Mutations in a minibinder against a DUF2829 domain-containing protein

The target, a bacterial DUF2829 domain-containing protein: MEPQGKVDGCFIQVQQGIGWAIKQLQHGLKVRRRNWNGKGQWLGLQNADGQSMNTLPYVYIVTVDGHRVPWLCSQTDLLSTDWEIATAE

The starting binder, 91 residues long: SPHLSPEQIRILQAIFNLAVEIIEFLDEKGEDSLMNEVKQFVEDNVETSDFLGALQRLQGLVADHKEAASKFASKFKELIQVVKEFNAANQ

The two are predicted to dock like this:
């Protein structure tokens, strides 16, 4: 079944929820919400690596000033569908 | 960082969505080394406006993996065509 009549698949807004975002984090990719409007914030997953004091994985957010802190997921973030791979801006 | 237009951001995200599909496929096949190369491609291209070059590099990464190349051939063809049309429209 052809999902769209256009050759331009790139014009389709894909709804990507928290489940998609966590999967990409588990692959080691960085993600953000589109709604963060280029504020320089993005999420990463820190795995245990034998060099750090942390032996359990956790999701961190990089803040606008460049600091990595544990991410506290809001209800709004949890239910959002505008997750995407983090890009410049 | 360069300022990408909304249309350019949508194209870049489409390229990354294809890369993510490839990563998931390679992970399922246990192809860790190649999977890591595709992850590096995503990180290397977060700011690109050379979309055709990026797609060609991504296609080149998987070209020697016959199963991946075959599985994604039509998606590469479709997205390359979209980028060529975008480039032509923006001269």
């Amino acid at each position: 079944m052809e999902p769209q009549g256009k050759v331009d698949g790139c014009f389709i807004q894909v709804q990507q929820g928290i489940g998609w975002a966590i999967k990409q984090l588990q692959h080691g990719l960085k993600v953000r919400r589109r709604n963060w409007n280029g504020k320089g914030q993005w999420l990463g997953l820190q795995n245990a690596d034998g060099q750090s004091m942390n032996t359990l994985p956790y999701v961190y957010i990089v803040t606008v000033d460049g600091h990595r802190v544990p991410w506290l997921c809001s209800q709004t973030d949890l239910l959002s569908t505008d997750w995407e791979i983090a890009t410049a801006e | 960082s360069p300022h990408l237009s909304p249309e350019q951001i949508r194209i870049l995200q489409a390229i990354f969505n294809l890369a993510v599909e490839i990563i998931e496929f390679l992970d399922e096949k246990g192809e860790d080394s190649l999977m890591n190369e595709v992850k590096q491609f995503v990180e290397d291209n977060v700011e690109t406006s050379d979309f055709l070059g990026a797609l060609q590099r991504l296609q080149g990464l998987v070209a020697d993996h016959k199963e991946a190349a075959s599985k994604f051939a039509s998606k590469f063809k479709e997205l390359i065509q979209v980028v060529k049309e975008f480039n032509a429209a923006n001269q």

The binder's helix 1 lies across a target helix (K23, Q24, H27) and strand (E84, I85). Helix 2 and the following loop reach target L29, T87 and A88, while helices 1 and 4 meet the loop around target C10. All structures and verdicts here come from computation, not measurement. Mutations are always in the binder, and each variant is built on and compared with the best design so far, called the reference.

1. Q: Binder N45, in helix 2, makes no lasting contact with the target. Does N45T improve recognition? A: No, predicted recognition is essentially unaffected, and the reference stays. Threonine does not engage the target either, which probably explains the indifference.

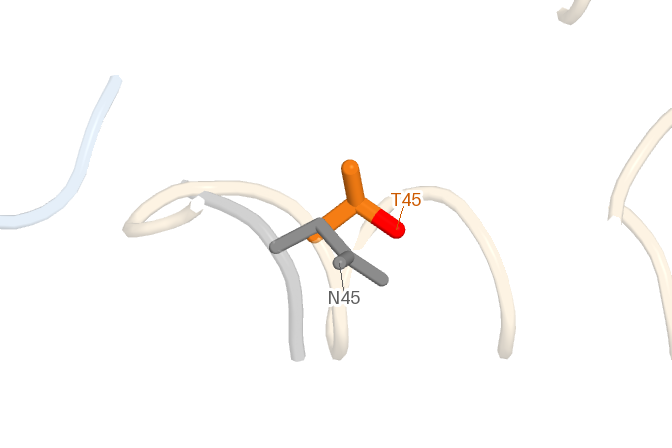
N45T has no target residue near enough to draw; close-ups show the old side chain in gray, the new in orange and target residues in blue. These views use one predicted model apiece and draw its polar contacts as dashes; a bond that most other predictions lack is treated as absent in the text.

2. Q: In helix 4, E78 grazes target V7 and G9, and V82 rests on target C10. What verdict describes the predicted effect on binding of E78W with V82H? A: None. Tryptophan lies against target K6 and histidine against target F11, but these contacts bring no evident net benefit, and neither mutation is kept.

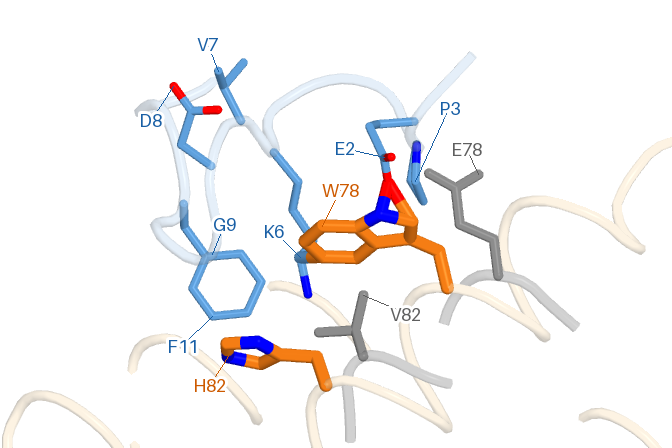
E78W and V82H are shown with target residues including K6, V7, G9 and F11.

3. Q: Binder I9, in helix 1, has no regular partner on the target. How does I9R affect affinity? A: Predicted affinity increases, and this becomes the reference. Arginine forms salt bridges with target E84 and E89 and a hydrogen bond with target N37, while binder I11 gains contact with target F11. Reaching these polar partners with a long, positive side chain seems to outweigh the nearby like charge of target R32.

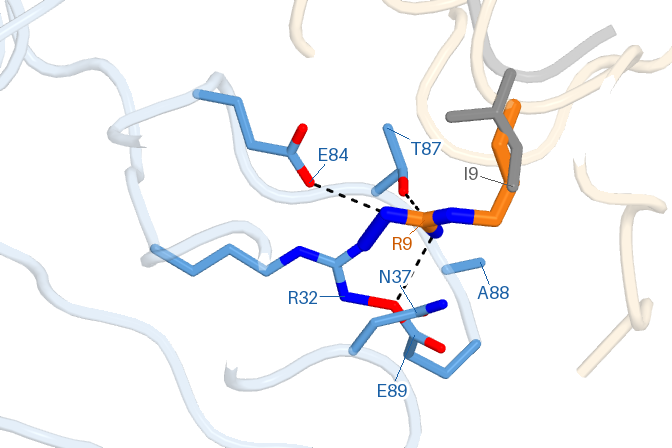
I9R is shown among target R32, N37, E84, T87, A88 and E89.

4. Q: Binder V20, in helix 1, sits against target Q24 and I85. Would V20Q be worth keeping? A: No, predicted binding declines sharply. The binder cannot be placed reliably, so the new contacts are unknown. Plausibly, a longer, polar side chain is a poor match for a snug spot beside a hydrophobic isoleucine.

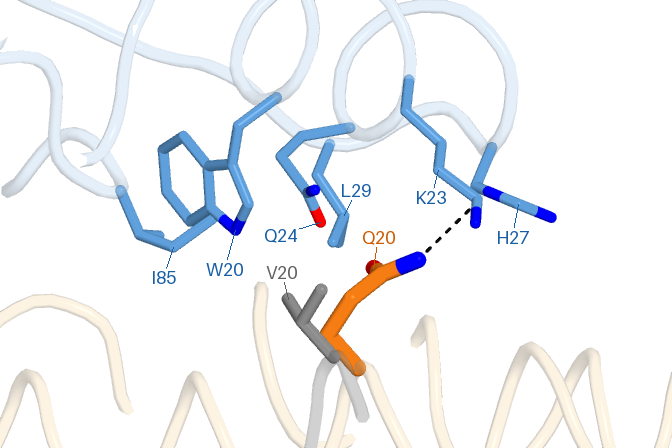
V20Q is shown with target W20, K23, Q24, H27, L29 and I85.

5. Q: In helix 1, L12 leans on target T87, and D27 only brushes target H27 in this reference. Is the effect of L12F with D27N positive, negative or null? A: Strongly negative for predicted affinity, so both are dropped. Phenylalanine still meets target T87, but asparagine holds no contact, and binder R9 loses its salt bridge to target E89. Added bulk, lost charge or both could be responsible.

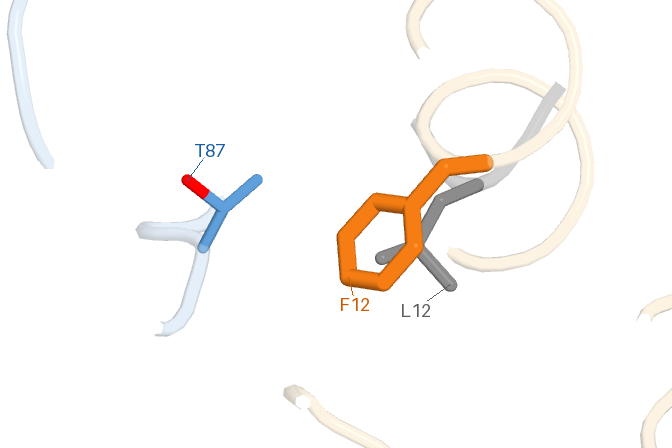
L12F is shown beside target T87.

6. Q: Binder V46, in the loop after helix 2, shares a backbone-to-backbone hydrogen bond with target A88. Does V46Q improve recognition? A: No, modelled recognition is about the same, and valine stays. Glutamine hydrogen-bonds to the backbone of target A86, T87 and A88. However, binder R9 loses its bond to target N37 and binder L12 leaves target T87, so gains and losses may cancel.

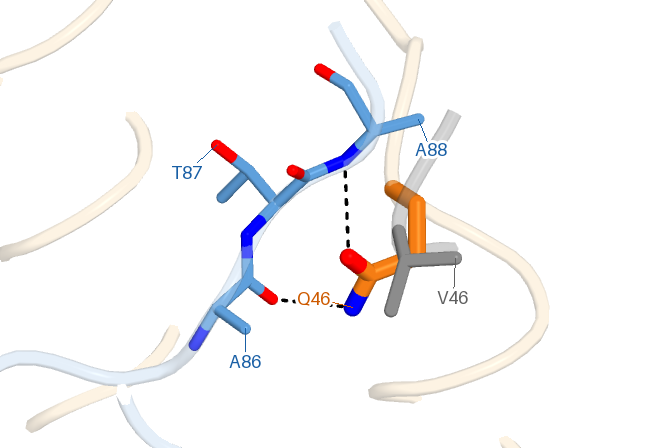
V46Q is shown alongside target A86, T87 and A88.

7. Q: Binder P2, in the N-terminal loop, just reaches target E89. What change in binding is predicted for P2I? A: None. Isoleucine makes the same glancing contact, suggesting a peripheral position, and is not kept. Binder R9 loses its links to target N37 and E89 at no apparent cost.

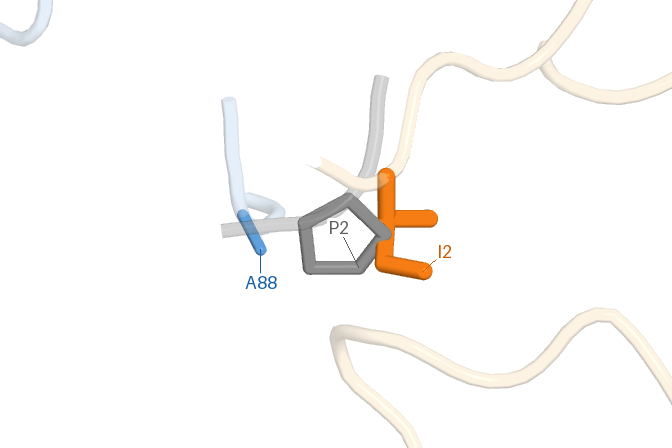
P2I is shown near target A88.

8. Q: Binder Q13, in helix 1, lies against target E84 and hydrogen-bonds to the backbone of target I85. What does Q13R do to affinity? A: Computed affinity decreases, so glutamine stays. Arginine makes a salt bridge with target E84, but gives up the backbone bond and presses against positively charged target R34, both likely costs. Elsewhere, binder E24 gains a salt bridge to target K23, while binder R9 and I11 lose their links to target E89 and F11, respectively.

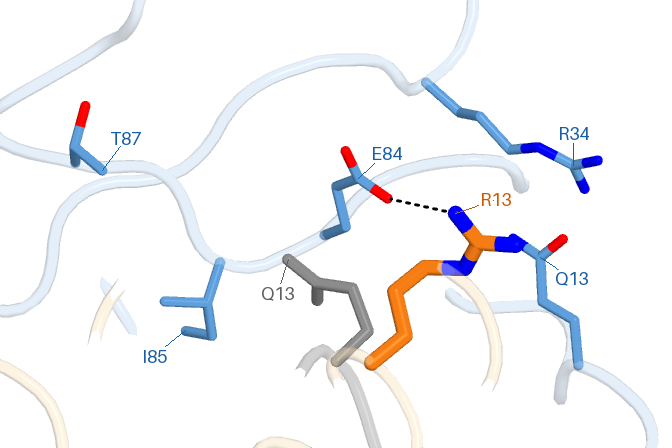
Binder Q13R is shown with the target's Q13, R34, E84, I85 and T87.

9. Q: In the reference, V82 of helix 4 contacts target F11. Would V82K be worth adopting? A: Yes, predicted binding improves, and it joins I9R in the reference. Lysine touches both target C10 and F11, perhaps because its long hydrocarbon stem covers more of that loop. Binder R10 also meets the target's Q13. Binder R9 loses its bonds to target N37 and E89 but escapes the like charge of target R32.

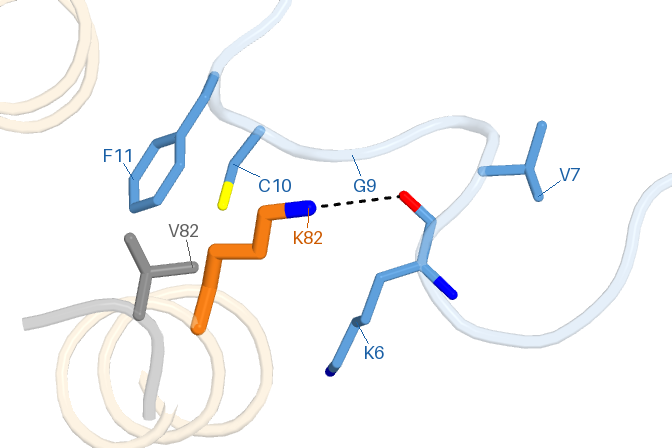
V82K is shown with target K6, V7, G9, C10 and F11.

10. Q: Binder loop residue V46 now touches target T87 as well as bonding to the backbone of target A88. Is the effect of V46R positive, negative or null? A: Null for predicted affinity, and the reference stands. Arginine keeps both contacts and adds a hydrogen bond to the backbone of target A86. Binder F16 loses contact with target T87, and binder D27 its hydrogen bond to target H27. As with glutamine, extra local bonds seem to be offset elsewhere.

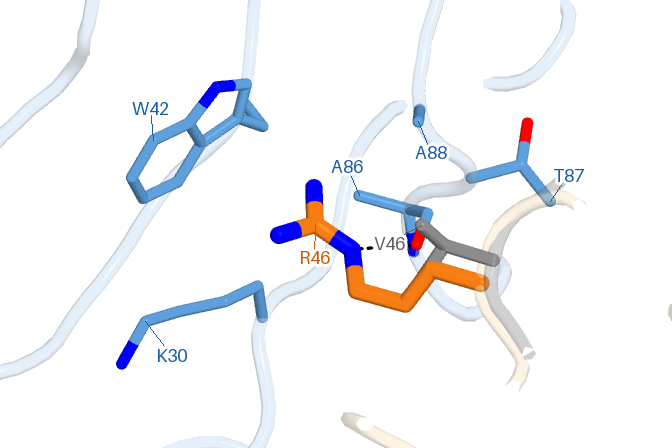
V46R is shown with target K30, W42, A86, T87 and A88.

11. Q: The binder's terminal S1 skims target A88 and E89, and I11 in helix 1 rests on target F11. Does S1Y with I11D improve recognition? A: No, predicted recognition worsens greatly, and neither is kept. Tyrosine reaches target T87, but aspartate lets go of target F11. Binder R10, L12 and K39 also lose packing, although binder N17 gains a hydrogen bond to target Q16. Placing a charge by an aromatic ring is the likelier cause, but neither mutation is tested alone.

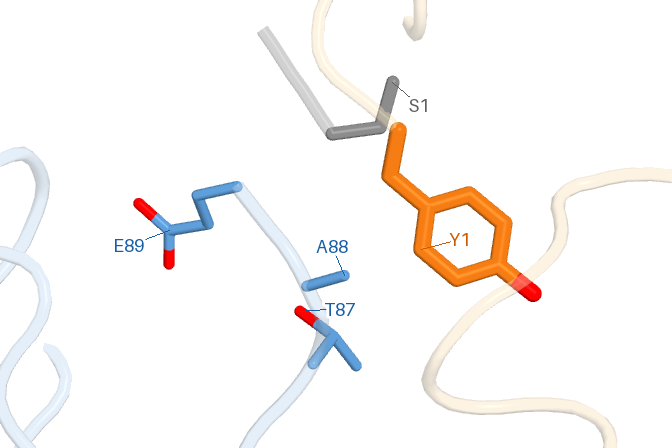
S1Y is shown near target T87, A88 and E89.

12. Q: Binder Q13 still holds target E84 and the I85 backbone, while E78 in helix 4 has no stable contact. What word describes predicted binding after Q13R with E78W? A: Decline, and a large one, so both are dropped. Arginine again trades the backbone bond for a salt bridge to target E84, close to target R34. Tryptophan meets target P3 and F11, binder A14 gains target F11, and binder R10 loses the target's Q13. Variant 8 implicates arginine, though it cannot explain why this fall is steeper.

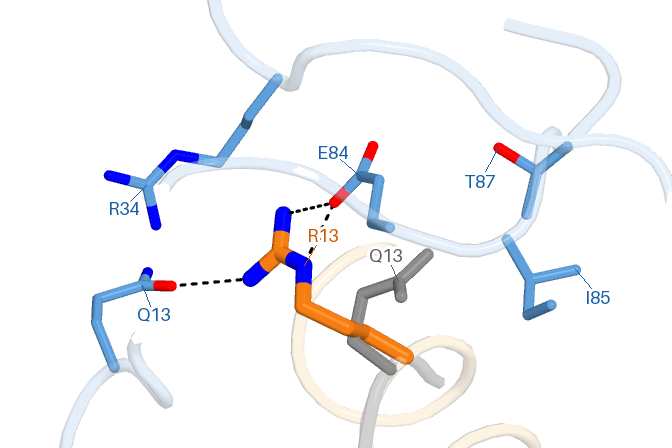
Binder Q13R is shown amid target Q13, R34, E84, I85 and T87.

13. Q: Binder I23, in helix 1, lies against target H27. How does affinity respond to I23Y? A: Predicted affinity decreases, and isoleucine stays. Tyrosine still touches target H27 and adds a hydrogen bond to its backbone, but binder D27 loses its own bond to that histidine. The larger ring may disturb the local fit.

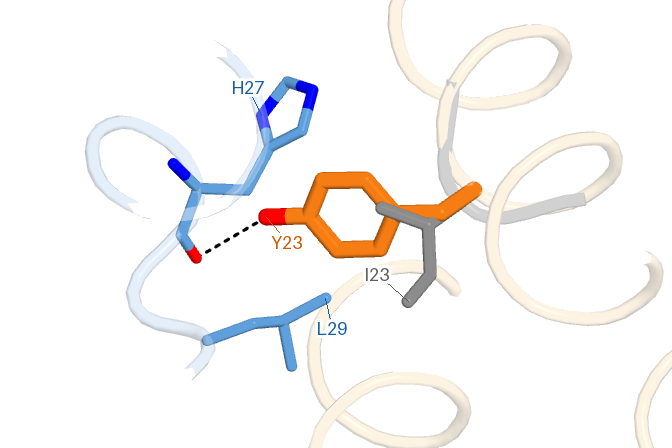
I23Y is shown with target H27 and L29.

14. Q: Binder E24, in helix 1, touches target K23 and hydrogen-bonds to target Q24. Would E24D be worth keeping? A: Not especially; modelled binding barely changes, so glutamate remains. Aspartate forms a salt bridge with target K23 and bonds to target H27 instead of Q24. Binder D27 loses its bond to that histidine, and binder R9 nears target R32. One polar network seems to replace another of similar value.

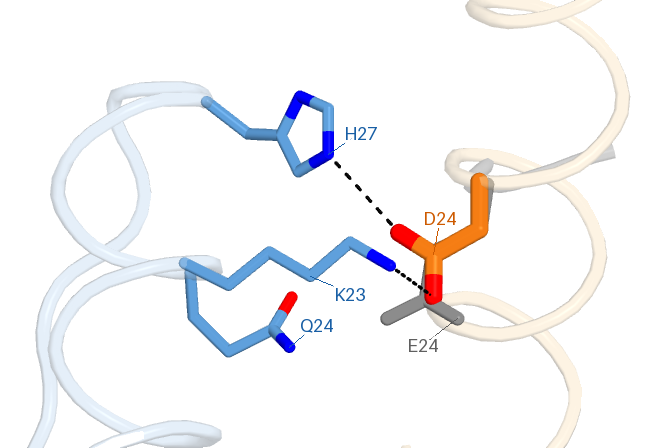
E24D is shown with target K23, Q24 and H27.

15. Q: Binder E85, in helix 4, makes only faint contact with target K6. Is the effect of E85D positive, negative or null? A: Null for computed affinity, and it is not adopted. The shorter acid has no persistent contact, suggesting that the original one contributes little.

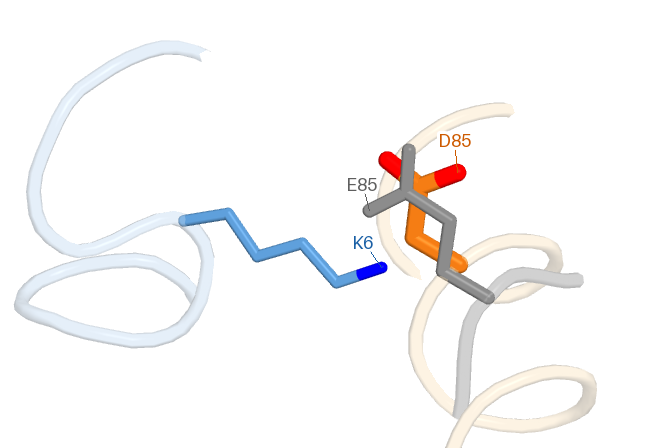
E85D is shown near target K6.

16. Q: Binder I11, in helix 1, contacts target F11, and binder loop residue E47 rests on target A88. Does I11V with E47G improve recognition? A: Yes, predicted recognition improves, and both enter the reference. Valine stays on target F11, now joined by binder F86, while glycine hardly reaches target A88. Binder R9 gains a hydrogen bond to target T87, though it again approaches target R32. A smaller hydrophobic residue or a more flexible loop may let the binder settle better, but the credit cannot be divided.

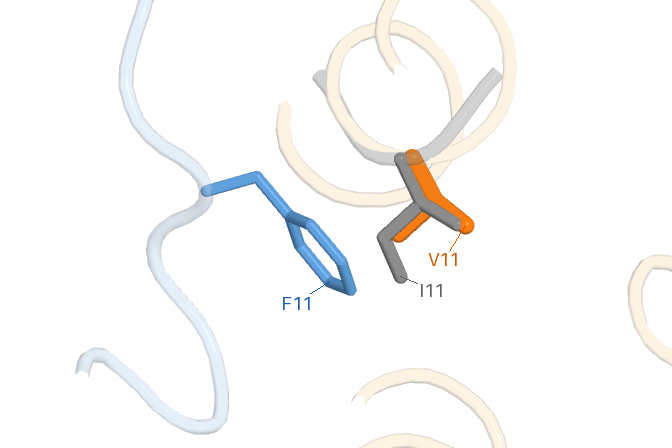
I11V is shown beside target F11.

17. Q: Binder Q13, in helix 1, retains its contact with target E84 and its bond to the target's I85 backbone. What word describes predicted binding after Q13F? A: Decline, a steep one, so the reference stands. Phenylalanine lies against target E84 and T87, but its ring cannot supply that hydrogen bond. Binder R9 gains a salt bridge to target E84, while binder F86 leaves target F11. Both arginine and phenylalanine forfeit the backbone bond, making it the likely common cause.

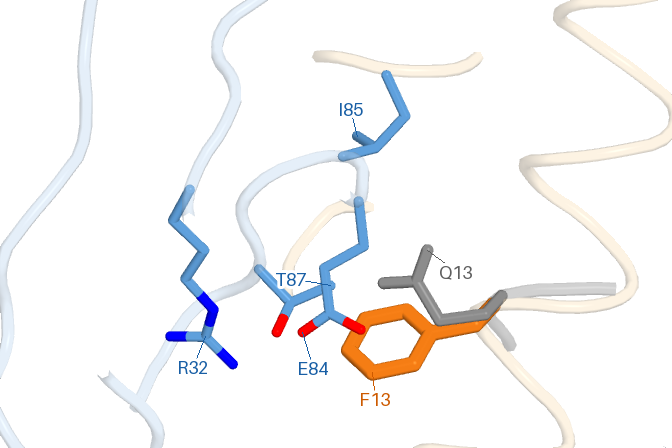
Q13F is shown with target R32, E84, I85 and T87.

The best design overall carries I9R, I11V, E47G and V82K. It has a confidently modelled interface and is predicted to bind far better than the start.

Its sequence: SPHLSPEQRRVLQAIFNLAVEIIEFLDEKGEDSLMNEVKQFVEDNVGTSDFLGALQRLQGLVADHKEAASKFASKFKELIQKVKEFNAANQ

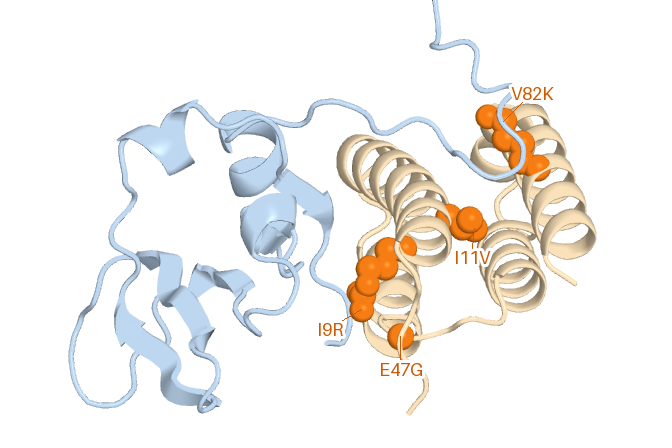
The whole final complex is shown with the target in pale blue, the binder in pale orange and side chains that differ from the start as orange spheres.

What does this target want from a binder? The predictions favor an interface carried by helix 1. Arginine suits position 9, among polar target residues, although its exact partners shift. Glutamine at 13 bonds to the backbone of target I85, compact valine at 20 fits against target W20, Q24 and I85, and isoleucine at 23 meets target H27 and L29. They also favor surrounding target F11 with hydrocarbon, from binder V11, A14, L79, V83, F86 and probably the stem of K82. The binder's loop bonds to the backbone of target A88, accepting valine, glutamine or arginine at 46, while glycine at 47 is supported only together with V11.

The predictions argue against glutamine at binder position 20, arginine or phenylalanine at 13, and tyrosine at 23. They also disfavor L12F with D27N and S1Y with I11D, though only as pairs. The changes tried at 2, 24, 45 and 85 matter little. An added salt bridge or hydrogen bond is not enough to raise predicted affinity here, and has to be weighed against the contacts it displaces.